# Editing an antibody Fv against an Amycolatopsis DUF397 protein

A glutamate juts from a helix of the target, a DUF397 domain-containing protein from Amycolatopsis, and the starting antibody Fv cradled it with one heavy-chain loop. All structures and binding changes here were computed from models of the interface, not measured.

Target sequence: MRRTSAPIYSKSGDVIGHLDLTDAHWQGGEDVEDGVEVIEVAFVPHTDGVTYTAVRKTPPDDADDLVITYTPTEWELFAKRASTGYFNPDAVLERRRQRAENDAGPTG

Starting Fv: VH: EVQLVESGGSVVQPGRALRLSCAASGITLEILPDYWVRQAPGKGLEWLGVISYLGWTIYYADSVKGRFTISRDNSKNTLYLQMNSLRIEDTAVYYCAKLLTDEDDDSQYIEVWGQGTTVTVSS VL: QSVLTQPRSVSGSPGQSVTISCTGTSSDVGALNDVSWYQQHPGKAPKFMIYDDSKRASGVPDRFSGSKSGNTASLIISGLQAEDEADYYCSSDVANIIRVFGGGTQLTVL

Computed backbone of the complex, before any changes:
């Protein structure tokens, strides 16, 4: 049975509410073979007037059925960076190599 | 330095439409939402609505919902407020506000306001 | 949308400290969220002073500080100066999306 609720956090990390997932419309699992693991997202209106992004893995692992909530701004930033390849493994490794070169500092 | 300049304010009759612009200049740390606020003469600040950077999220205050439309053109760094069916109570100074943050540190904010543009609705 | 309650006016003498309060109302979700404070001199746009309850905006003097306890936020101005005479607004926002302002407080420096 999948979760029907997920916490919403303030910037300070306090739980400020619970997102009701009962009628959430999950996207991302369409046209994927049964048993193939995917990330699904839903956009869920909350009683504070904000529509949050809920993210889950499908099918759920044998661990907890985790649902993580993001604000509209957090999700938009992630989606923008994903669309430009920012999170592609090669791009991540190149940024780490460049950081290592800068942190080595000047040598006389 | 980031600067915002609102424009388009004028004196108009009730029922008319008006379009406000908010042009940003200087270095912008794009990503965060922008919003419109108004202040009627002798009154406090009233939030009107917000638009996210990509425009995926747009919200309006109940007082203007259905009459006002927020949009943006990121190629021009410009925010717009289309005001339809204007009423006498829409008379105010209209401000745009832009949220900026460091690309690598989203815990730090800069919030920049323009100097405002005046809309007067009178018959 | 909730209306935030601020005192209409406060006053202090140069060098003293004043506190301006901002109290949220009940709502389905709860109390005050992320609180910001703005200073507005007559005829000028609001100036961003405090955000995320207690963080000072760039260029804001140390004598301005913010705090939040329960459903009440406070702007504390120590070492009052004549130029501090202005209107002060609090705001509460959810996820940098939904925002509501308090009614404003007029600070007079005597």
């Amino acid at each position: 049975m999948r979760r029907t609720s997920a916490p919403i956090y303030s910037k300070s990390g306090d739980v400020i509410g619970h997102l009701d997932l009962t009628d959430a419309h999950w996207q991302g699992g369409e046209d994927v073979e049964d048993g193939v693991e995917v990330i699904e997202v839903a956009f869920v209106p909350h009683t504070d007037g904000v529509t949050y992004t809920a993210v889950r893995k499908t099918p759920p692992d044998d661990a907890d059925d985790l649902v993580i909530t993001y604000t509209p701004t957090e999700w938009e930033l992630f989606a923008k960076r994903a669309s430009t390849g920012y999170f592609n493994p090669d791009a991540v490794l190149e940024r780490r190599r460049q950081r290592a070169e800068n942190d080595a500092g000047p040598t006389g | 330095e980031v600067q915002l300049v609102e424009s388009g304010g004028s004196v108009v009759q009730p029922g008319r439409a008006l379009r406000l612009s908010c042009a940003a200049s200087g270095i912008t740390l794009e990503i965060l939402p922008d919003y419109w606020v108004r202040q009627a003469p002798g009154k406090g600040l009233e939030w009107l609505g917000v638009i996210s950077y990509l425009g995926w999220t747009i919200y309006y205050a109940d007082s203007v919902k259905g009459r006002f439309t927020i949009s943006r053109d990121n190629s021009k760094n410009t925010l717009y407020l289309q005001m339809n069916s204007l009423r006498i109570e829409d008379t105010a100074v209209y401000y745009c506000a832009k949220l900026l943050t460091d690309e690598d540190d989203d815990s730090q904010y800069i919030e920049v306001w323009g100097q405002g543009t005046t809309v007067t609705v009178s018959s | 949308q909730s209306v935030l309650t601020q005192p209409r006016s406060v006053s202090g003498s140069p060098g003293q400290s004043v506190t301006i309060s901002c109290t949220g109302t009940s709502s389905d979700v709860g109390a005050l969220n992320d609180v910001s404070w703005y200073q507005q001199h007559p005829g000028k746009a609001p100036k961003f002073m405090i955000y995320d309850d207690s963080k000072r905006a760039s260029g804001v003097p140390d004598r301005f500080s913010g705090s939040k306890s329960g459903n009440t936020a406070s702007l504390i101005i120590s070492g009052l100066q004549a130029e501090d005479e202005a209107d002060y607004y609090c705001s509460s926002d959810v996820a940098n999306i939904i925002r509501v302002f308090g009614g404003g407080t007029q600070l007079t420096v005597l």

Numbering runs sequentially along each chain. That glutamate, the target's E76, accepted a hydrogen bond from heavy-chain S52 and also bonded to the CDR-H2 backbone. Light-chain CDR-L3 covered the target's D48, V50, T71 and P72, while heavy-chain Y109 and light-chain D34 and D52 met the target's K11. Each trial edited the current lead and was compared with it.

## Trial 1: heavy-chain Y109E + light-chain N33R

This pair was predicted to improve binding and became the current lead. In CDR-H3, Y109 had rested against the target's K11, whereas glutamate formed a salt bridge with it. In CDR-L1, the longer arginine lay against the target's I16, which asparagine had only grazed. Either the charge pairing or the added packing could account for the gain.

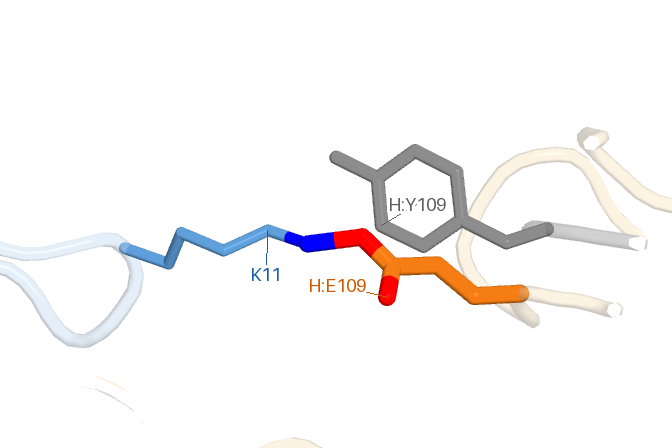
Heavy-chain Y109E beside the target's K11, with the old side chain gray, the new one orange and target residues blue. Dashes in these pictures mark polar contacts in a single prediction; the text counts only contacts that most of the models share.

## Trial 2: heavy-chain S52Q + light-chain D34N

Together these edits were predicted to impair binding and were dropped. Glutamine still touched the target's E76, but its hydrogen bond went to T73 instead. In CDR-L1, asparagine removed a negative charge beside the target's K11 and kept only faint contact. Both changes could have contributed.

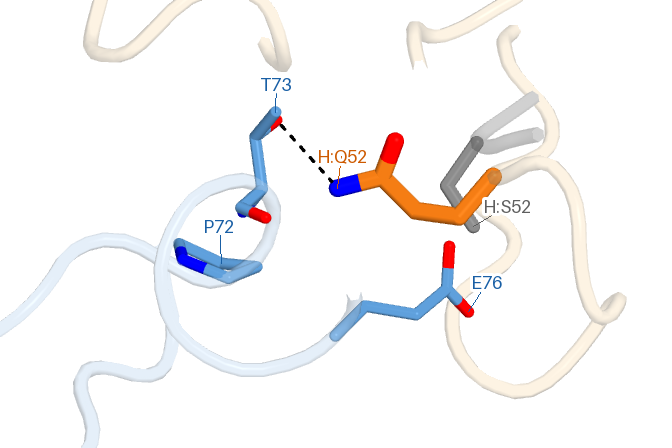
Heavy-chain S52Q with the target's P72, T73 and E76.

## Trial 3: heavy-chain P33L + W56F

The model predicted impaired binding, so the current lead stayed. Leucine in CDR-H1 touched the target's T73 as proline had. In CDR-H2, the smaller phenylalanine ring still met the target's E76 but no longer reached A79. Heavy-chain residues 53 and 56 also lost their backbone hydrogen bonds to E76, which a new bond from heavy-chain T57 apparently did not offset.

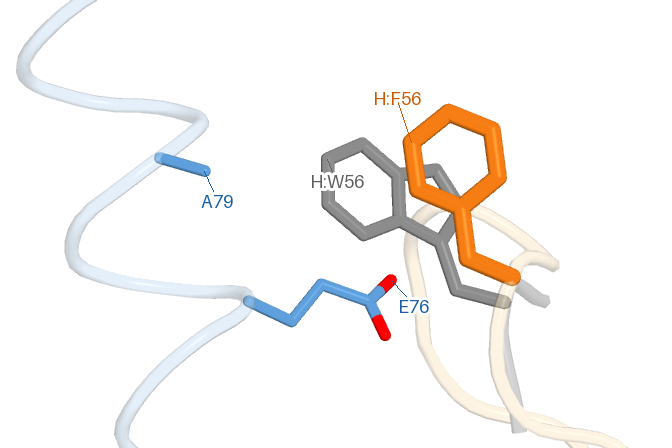
Heavy-chain W56F with the target's E76 and A79.

## Trial 4: heavy-chain L32Q + light-chain I97L

Predicted binding was essentially unchanged, and neither edit was kept. Heavy-chain position 32 gave up a marginal contact with the target's T73. In CDR-L3, leucine retained the target's P72 but lost V50, suggesting some latitude in the shape of this hydrophobic side chain.

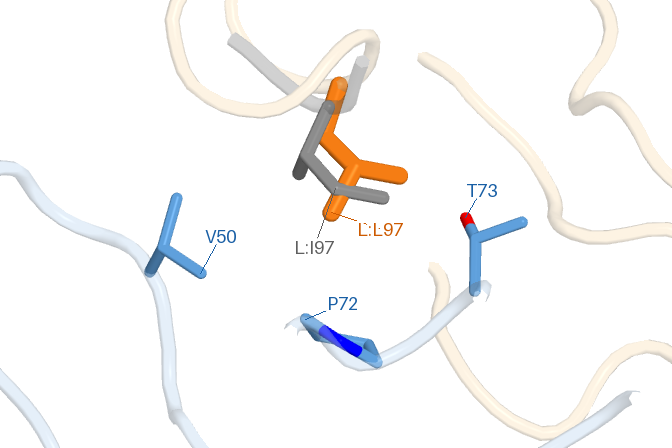
Light-chain I97L with the target's V50, P72 and T73.

## Trial 5: heavy-chain L54I + light-chain I98K

These edits were predicted to impair binding and were discarded. Isoleucine kept leucine's packing against the target's E76 and K80, but the backbone hydrogen bonds from heavy-chain residues 53 and 54 to E76 disappeared. Branching close to the backbone may have disturbed the loop. Light-chain K98 made closer contact with the target's G49 and V50, though it brought a charge to a nonpolar spot.

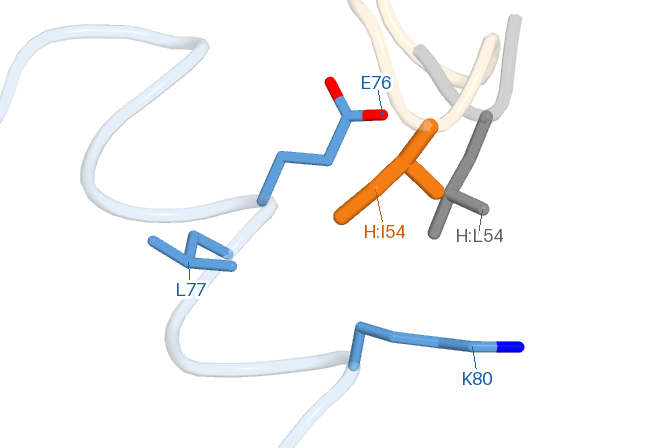
Heavy-chain L54I with the target's E76, L77 and K80.

## Trial 6: heavy-chain T57S

This single edit was predicted to improve binding and joined the current lead. Losing a methyl group in CDR-H2 loosened contact with the target's P72. Elsewhere, heavy-chain Y59 settled against the target's V50, and light-chain R33 formed a salt bridge with the target's D48. The benefit may therefore have come from a small shift in how the Fv sat.

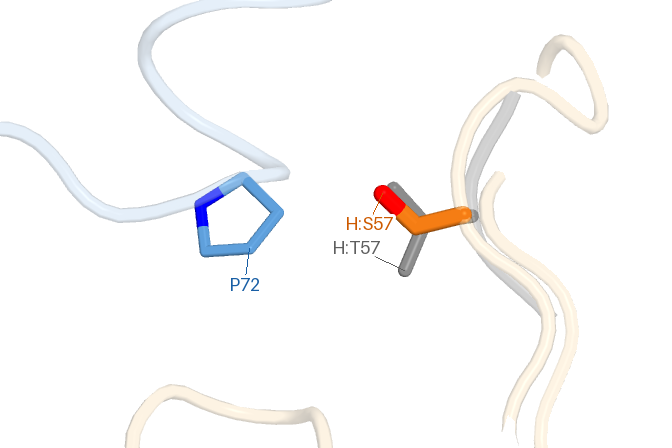
Heavy-chain T57S beside the target's P72.

## Trial 7: light-chain N96G

Glycine made no appreciable difference to predicted binding and was not adopted. The CDR-L3 asparagine had only brushed the target's K11 and T73, so there was probably little to lose. Light-chain V94 also slipped off the target's V50 without evident cost.

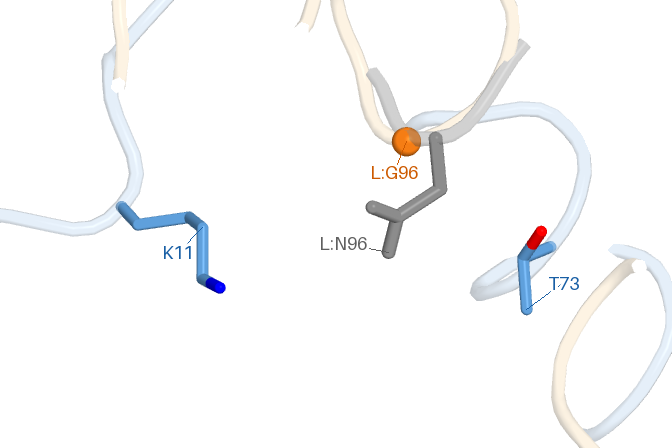
Light-chain N96G with the target's K11 and T73.

## Trial 8: heavy-chain Y53R + light-chain D52E

Binding was predicted to stay about level, leaving the current lead in place. Heavy-chain position 53 held the target's E76 through its backbone, which arginine could do as well as tyrosine. In CDR-L2, glutamate touched the target's K11 but lost aspartate's salt bridge. Light-chain D93 and N96 gained a salt bridge and a hydrogen bond to that lysine, respectively, perhaps compensating.

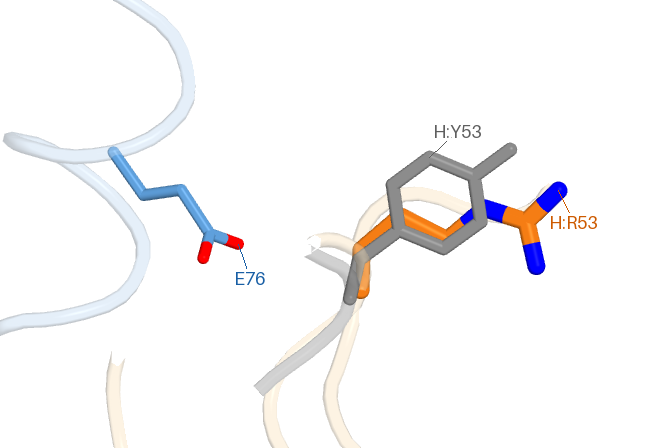
Heavy-chain Y53R beside the target's E76.

## Trial 9: heavy-chain D106V

The edit was neutral for predicted binding and was set aside. Neither aspartate nor valine made lasting contact with the target from this CDR-H3 position, which may explain why such different side chains fared alike.

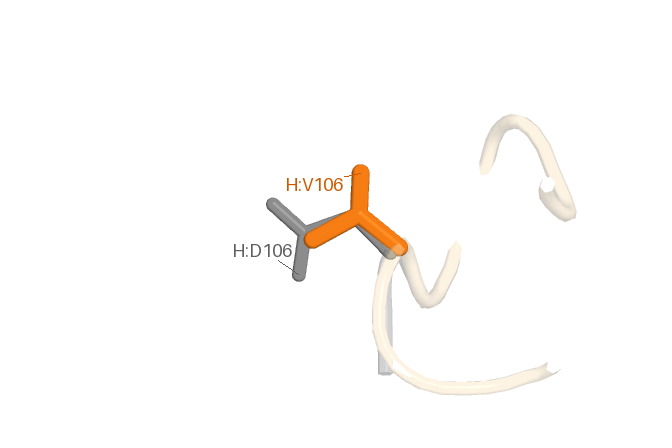
Heavy-chain D106V, with no target residue close enough to be drawn.

## Trial 10: heavy-chain G55V

Valine was predicted to impair binding, so glycine stayed. Both residues only skimmed the target's E76, but the neighboring heavy-chain Y53 and W56 lost their backbone hydrogen bonds to it. Glycine allows backbone angles that valine resists, and the CDR-H2 turn probably relied on that freedom.

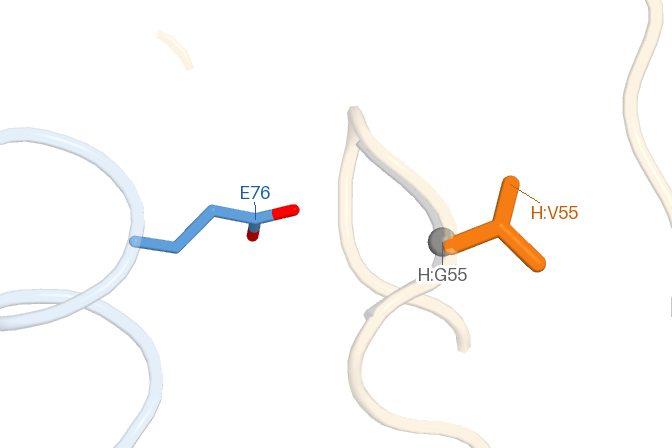
Heavy-chain G55V beside the target's E76.

## Trial 11: heavy-chain W56F + light-chain R33Y + V94L + A95Y

This combination was predicted to impair binding severely and was abandoned. Heavy-chain F56 again fell short of the target's A79, and light-chain Y33 traded the salt bridge with the target's D48 for packing against I16. In CDR-L3, L94 kept valine's contacts, while Y95 bonded to the backbone of the target's Y9 but lost V50. No single edit could be blamed.

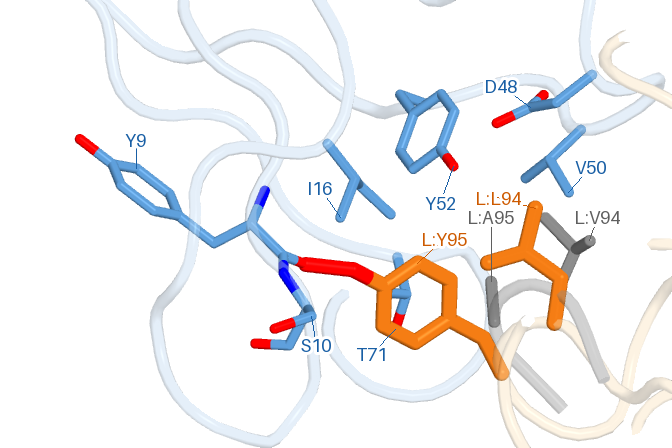
Light-chain A95Y + V94L with the target's Y9, D48, V50, Y52 and T71 among the surrounding residues.

## Trial 12: heavy-chain W56K

Impaired binding was predicted for lysine, and it was not carried forward. It preserved the backbone hydrogen bond and packing with the target's E76, but formed no salt bridge and lost A79. Every replacement of this tryptophan had lost A79, suggesting that the broad ring mattered for covering the helix.

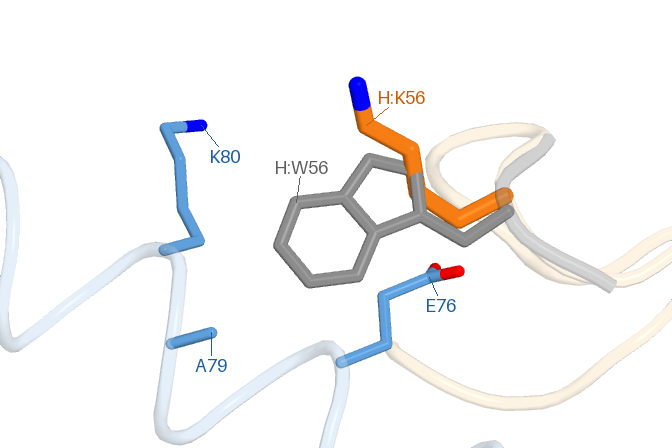
Heavy-chain W56K with the target's E76, A79 and K80.

## Trial 13: heavy-chain S52K

This edit was predicted to impair binding sharply, so serine remained. Like glutamine before it, lysine bonded to the target's T73 instead of E76. Heavy-chain Y53 and W56 lost their backbone bonds to E76, and new bonds from heavy-chain Y53 to the target's K80 and heavy-chain S57 to E76 did not rescue the design. A long side chain seemed to fit poorly here, even with a complementary charge.

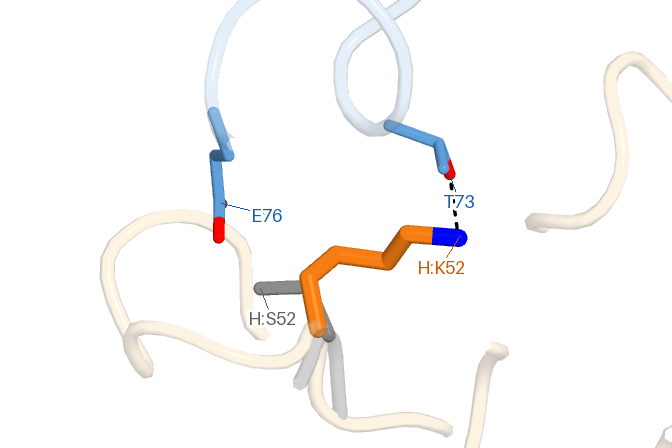
Heavy-chain S52K with the target's T73 and E76.

## Trial 14: heavy-chain Y53I + light-chain D93N

The pair left predicted binding much as it was and was not retained. Isoleucine kept the backbone bond to the target's E76 and added packing against T73 and L77, while light-chain N93 lost a faint contact with the target's K11. Heavy-chain E30 gained a salt bridge to the target's K80, but heavy-chain W56 lost its backbone bond to E76. Gains and losses may have canceled.

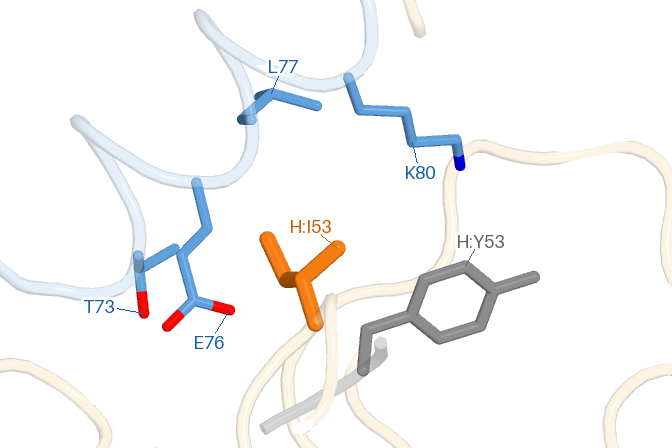
Heavy-chain Y53I with the target's T73, E76, L77 and K80.

## Trial 15: heavy-chain S57Y

Tyrosine was predicted neither to improve nor to impair binding, and serine was kept. The ring restored packing against the target's P72, while light-chain I98 lost the target's V50. Since so large a residue matched serine, small size alone could not explain serine's earlier advantage over threonine.

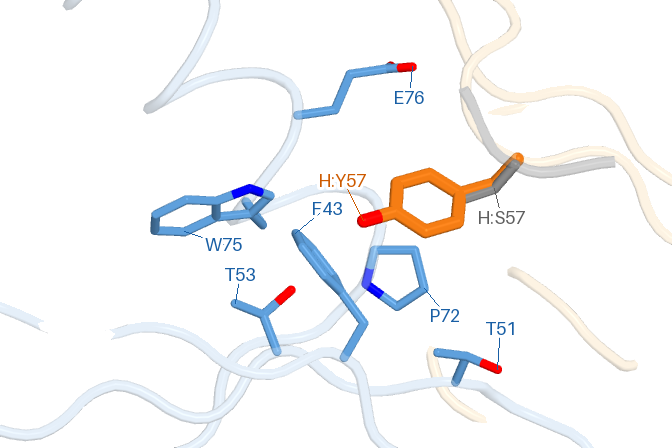
Heavy-chain S57Y with nearby target residues, including P72, W75 and E76.

## Trial 16: heavy-chain L32I + light-chain D28Y + R33L + D34E

The set was predicted to impair binding and was dropped. Light-chain Y28 lost aspartate's contacts with the target's T47 and D48, and light-chain L33 exchanged the D48 salt bridge for packing against I16. Light-chain E34 added a hydrogen bond to the backbone of the target's K11, while heavy-chain I32 made no lasting contact. Losing the grip around D48 was a plausible cause, though not an isolated one.

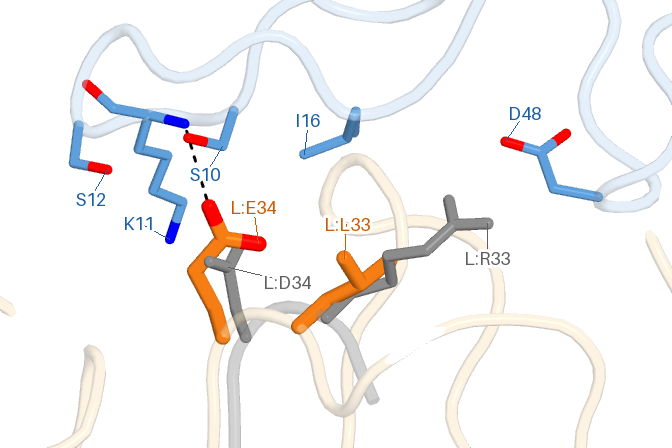
Light-chain D34E + R33L with the target's S10, K11, S12, I16 and D48.

## Trial 17: heavy-chain P33T + D106V + light-chain G30R + R99L

These edits were predicted to improve binding and produced a new current lead. Heavy-chain T33, like proline, only grazed the target's T73. Heavy-chain V106 and light-chain R30 came lightly against the target's L77 and D48, respectively, and light-chain position 99 remained out of contact.

Larger changes lay elsewhere. Heavy-chain E30 formed a salt bridge with the target's K80, heavy-chain Y53 leaned against that lysine, and light-chain R33 hydrogen-bonded to the target's Y52. Meanwhile, heavy-chain I31 lost the target's L77 and light-chain D28 lost the target's T47. The effect was probably indirect and could not be assigned to one edit; D106V alone had been neutral.

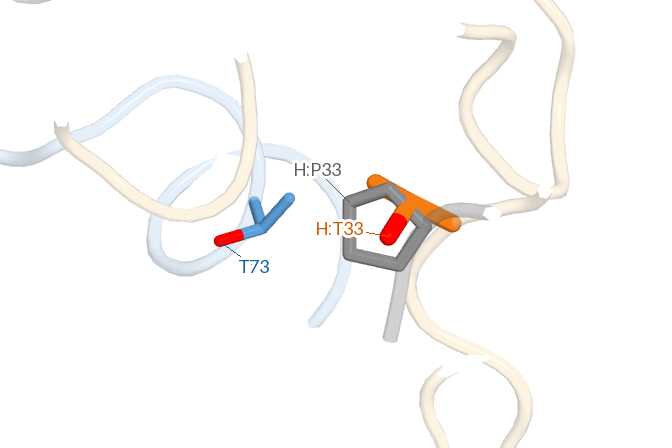
Heavy-chain P33T beside the target's T73.

## The resulting design

The best design overall carried heavy-chain P33T + T57S + D106V + Y109E and light-chain G30R + N33R + R99L. It was predicted to bind far better than the starting Fv, with moderate confidence in the modelled interface.

Final Fv: VH: EVQLVESGGSVVQPGRALRLSCAASGITLEILTDYWVRQAPGKGLEWLGVISYLGWSIYYADSVKGRFTISRDNSKNTLYLQMNSLRIEDTAVYYCAKLLTDEDDVSQEIEVWGQGTTVTVSS VL: QSVLTQPRSVSGSPGQSVTISCTGTSSDVRALRDVSWYQQHPGKAPKFMIYDDSKRASGVPDRFSGSKSGNTASLIISGLQAEDEADYYCSSDVANIILVFGGGTQLTVL

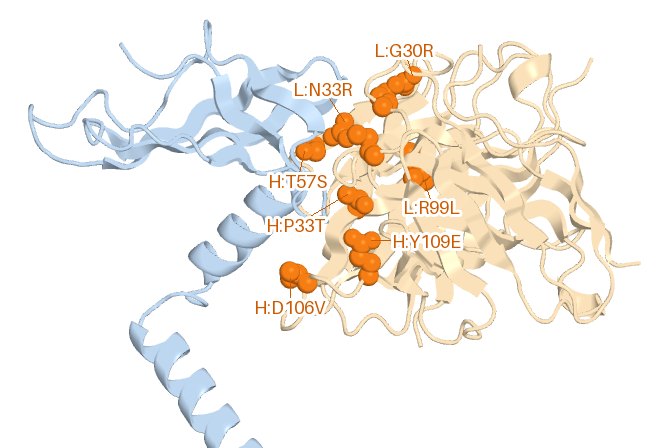
The final complex, with the target pale blue, the binder pale orange and side chains that differ from the start shown as orange spheres.

## What this target wants from a binder

Around the target's E76, the predictions favored an intact heavy-chain CDR-H2: a short hydrogen-bonding serine at 52, flexible glycine at 55 and a broad tryptophan at 56 reaching the target's A79. Leucine at 54 was the safer choice on less direct evidence. Position 53 tolerated varied side chains, and 57 did better with serine or tyrosine than with threonine.

The favored designs also paired charges. Heavy-chain E109 and light-chain D52 and D93 met the target's K11, and light-chain R33 met its D48. In the final model, heavy-chain E30 and E103 paired with the target's K80 and R81, respectively. Nonpolar light-chain residues at 94, 95, 97 and 98 covered the surface around the target's V50 and P72. None of these pairings or patches was tested by a lone edit.

The predictions argued against long side chains at heavy-chain 52, valine at 55 and smaller replacements for W56. With less certainty, they also disfavored removing the positive charge at light-chain 33.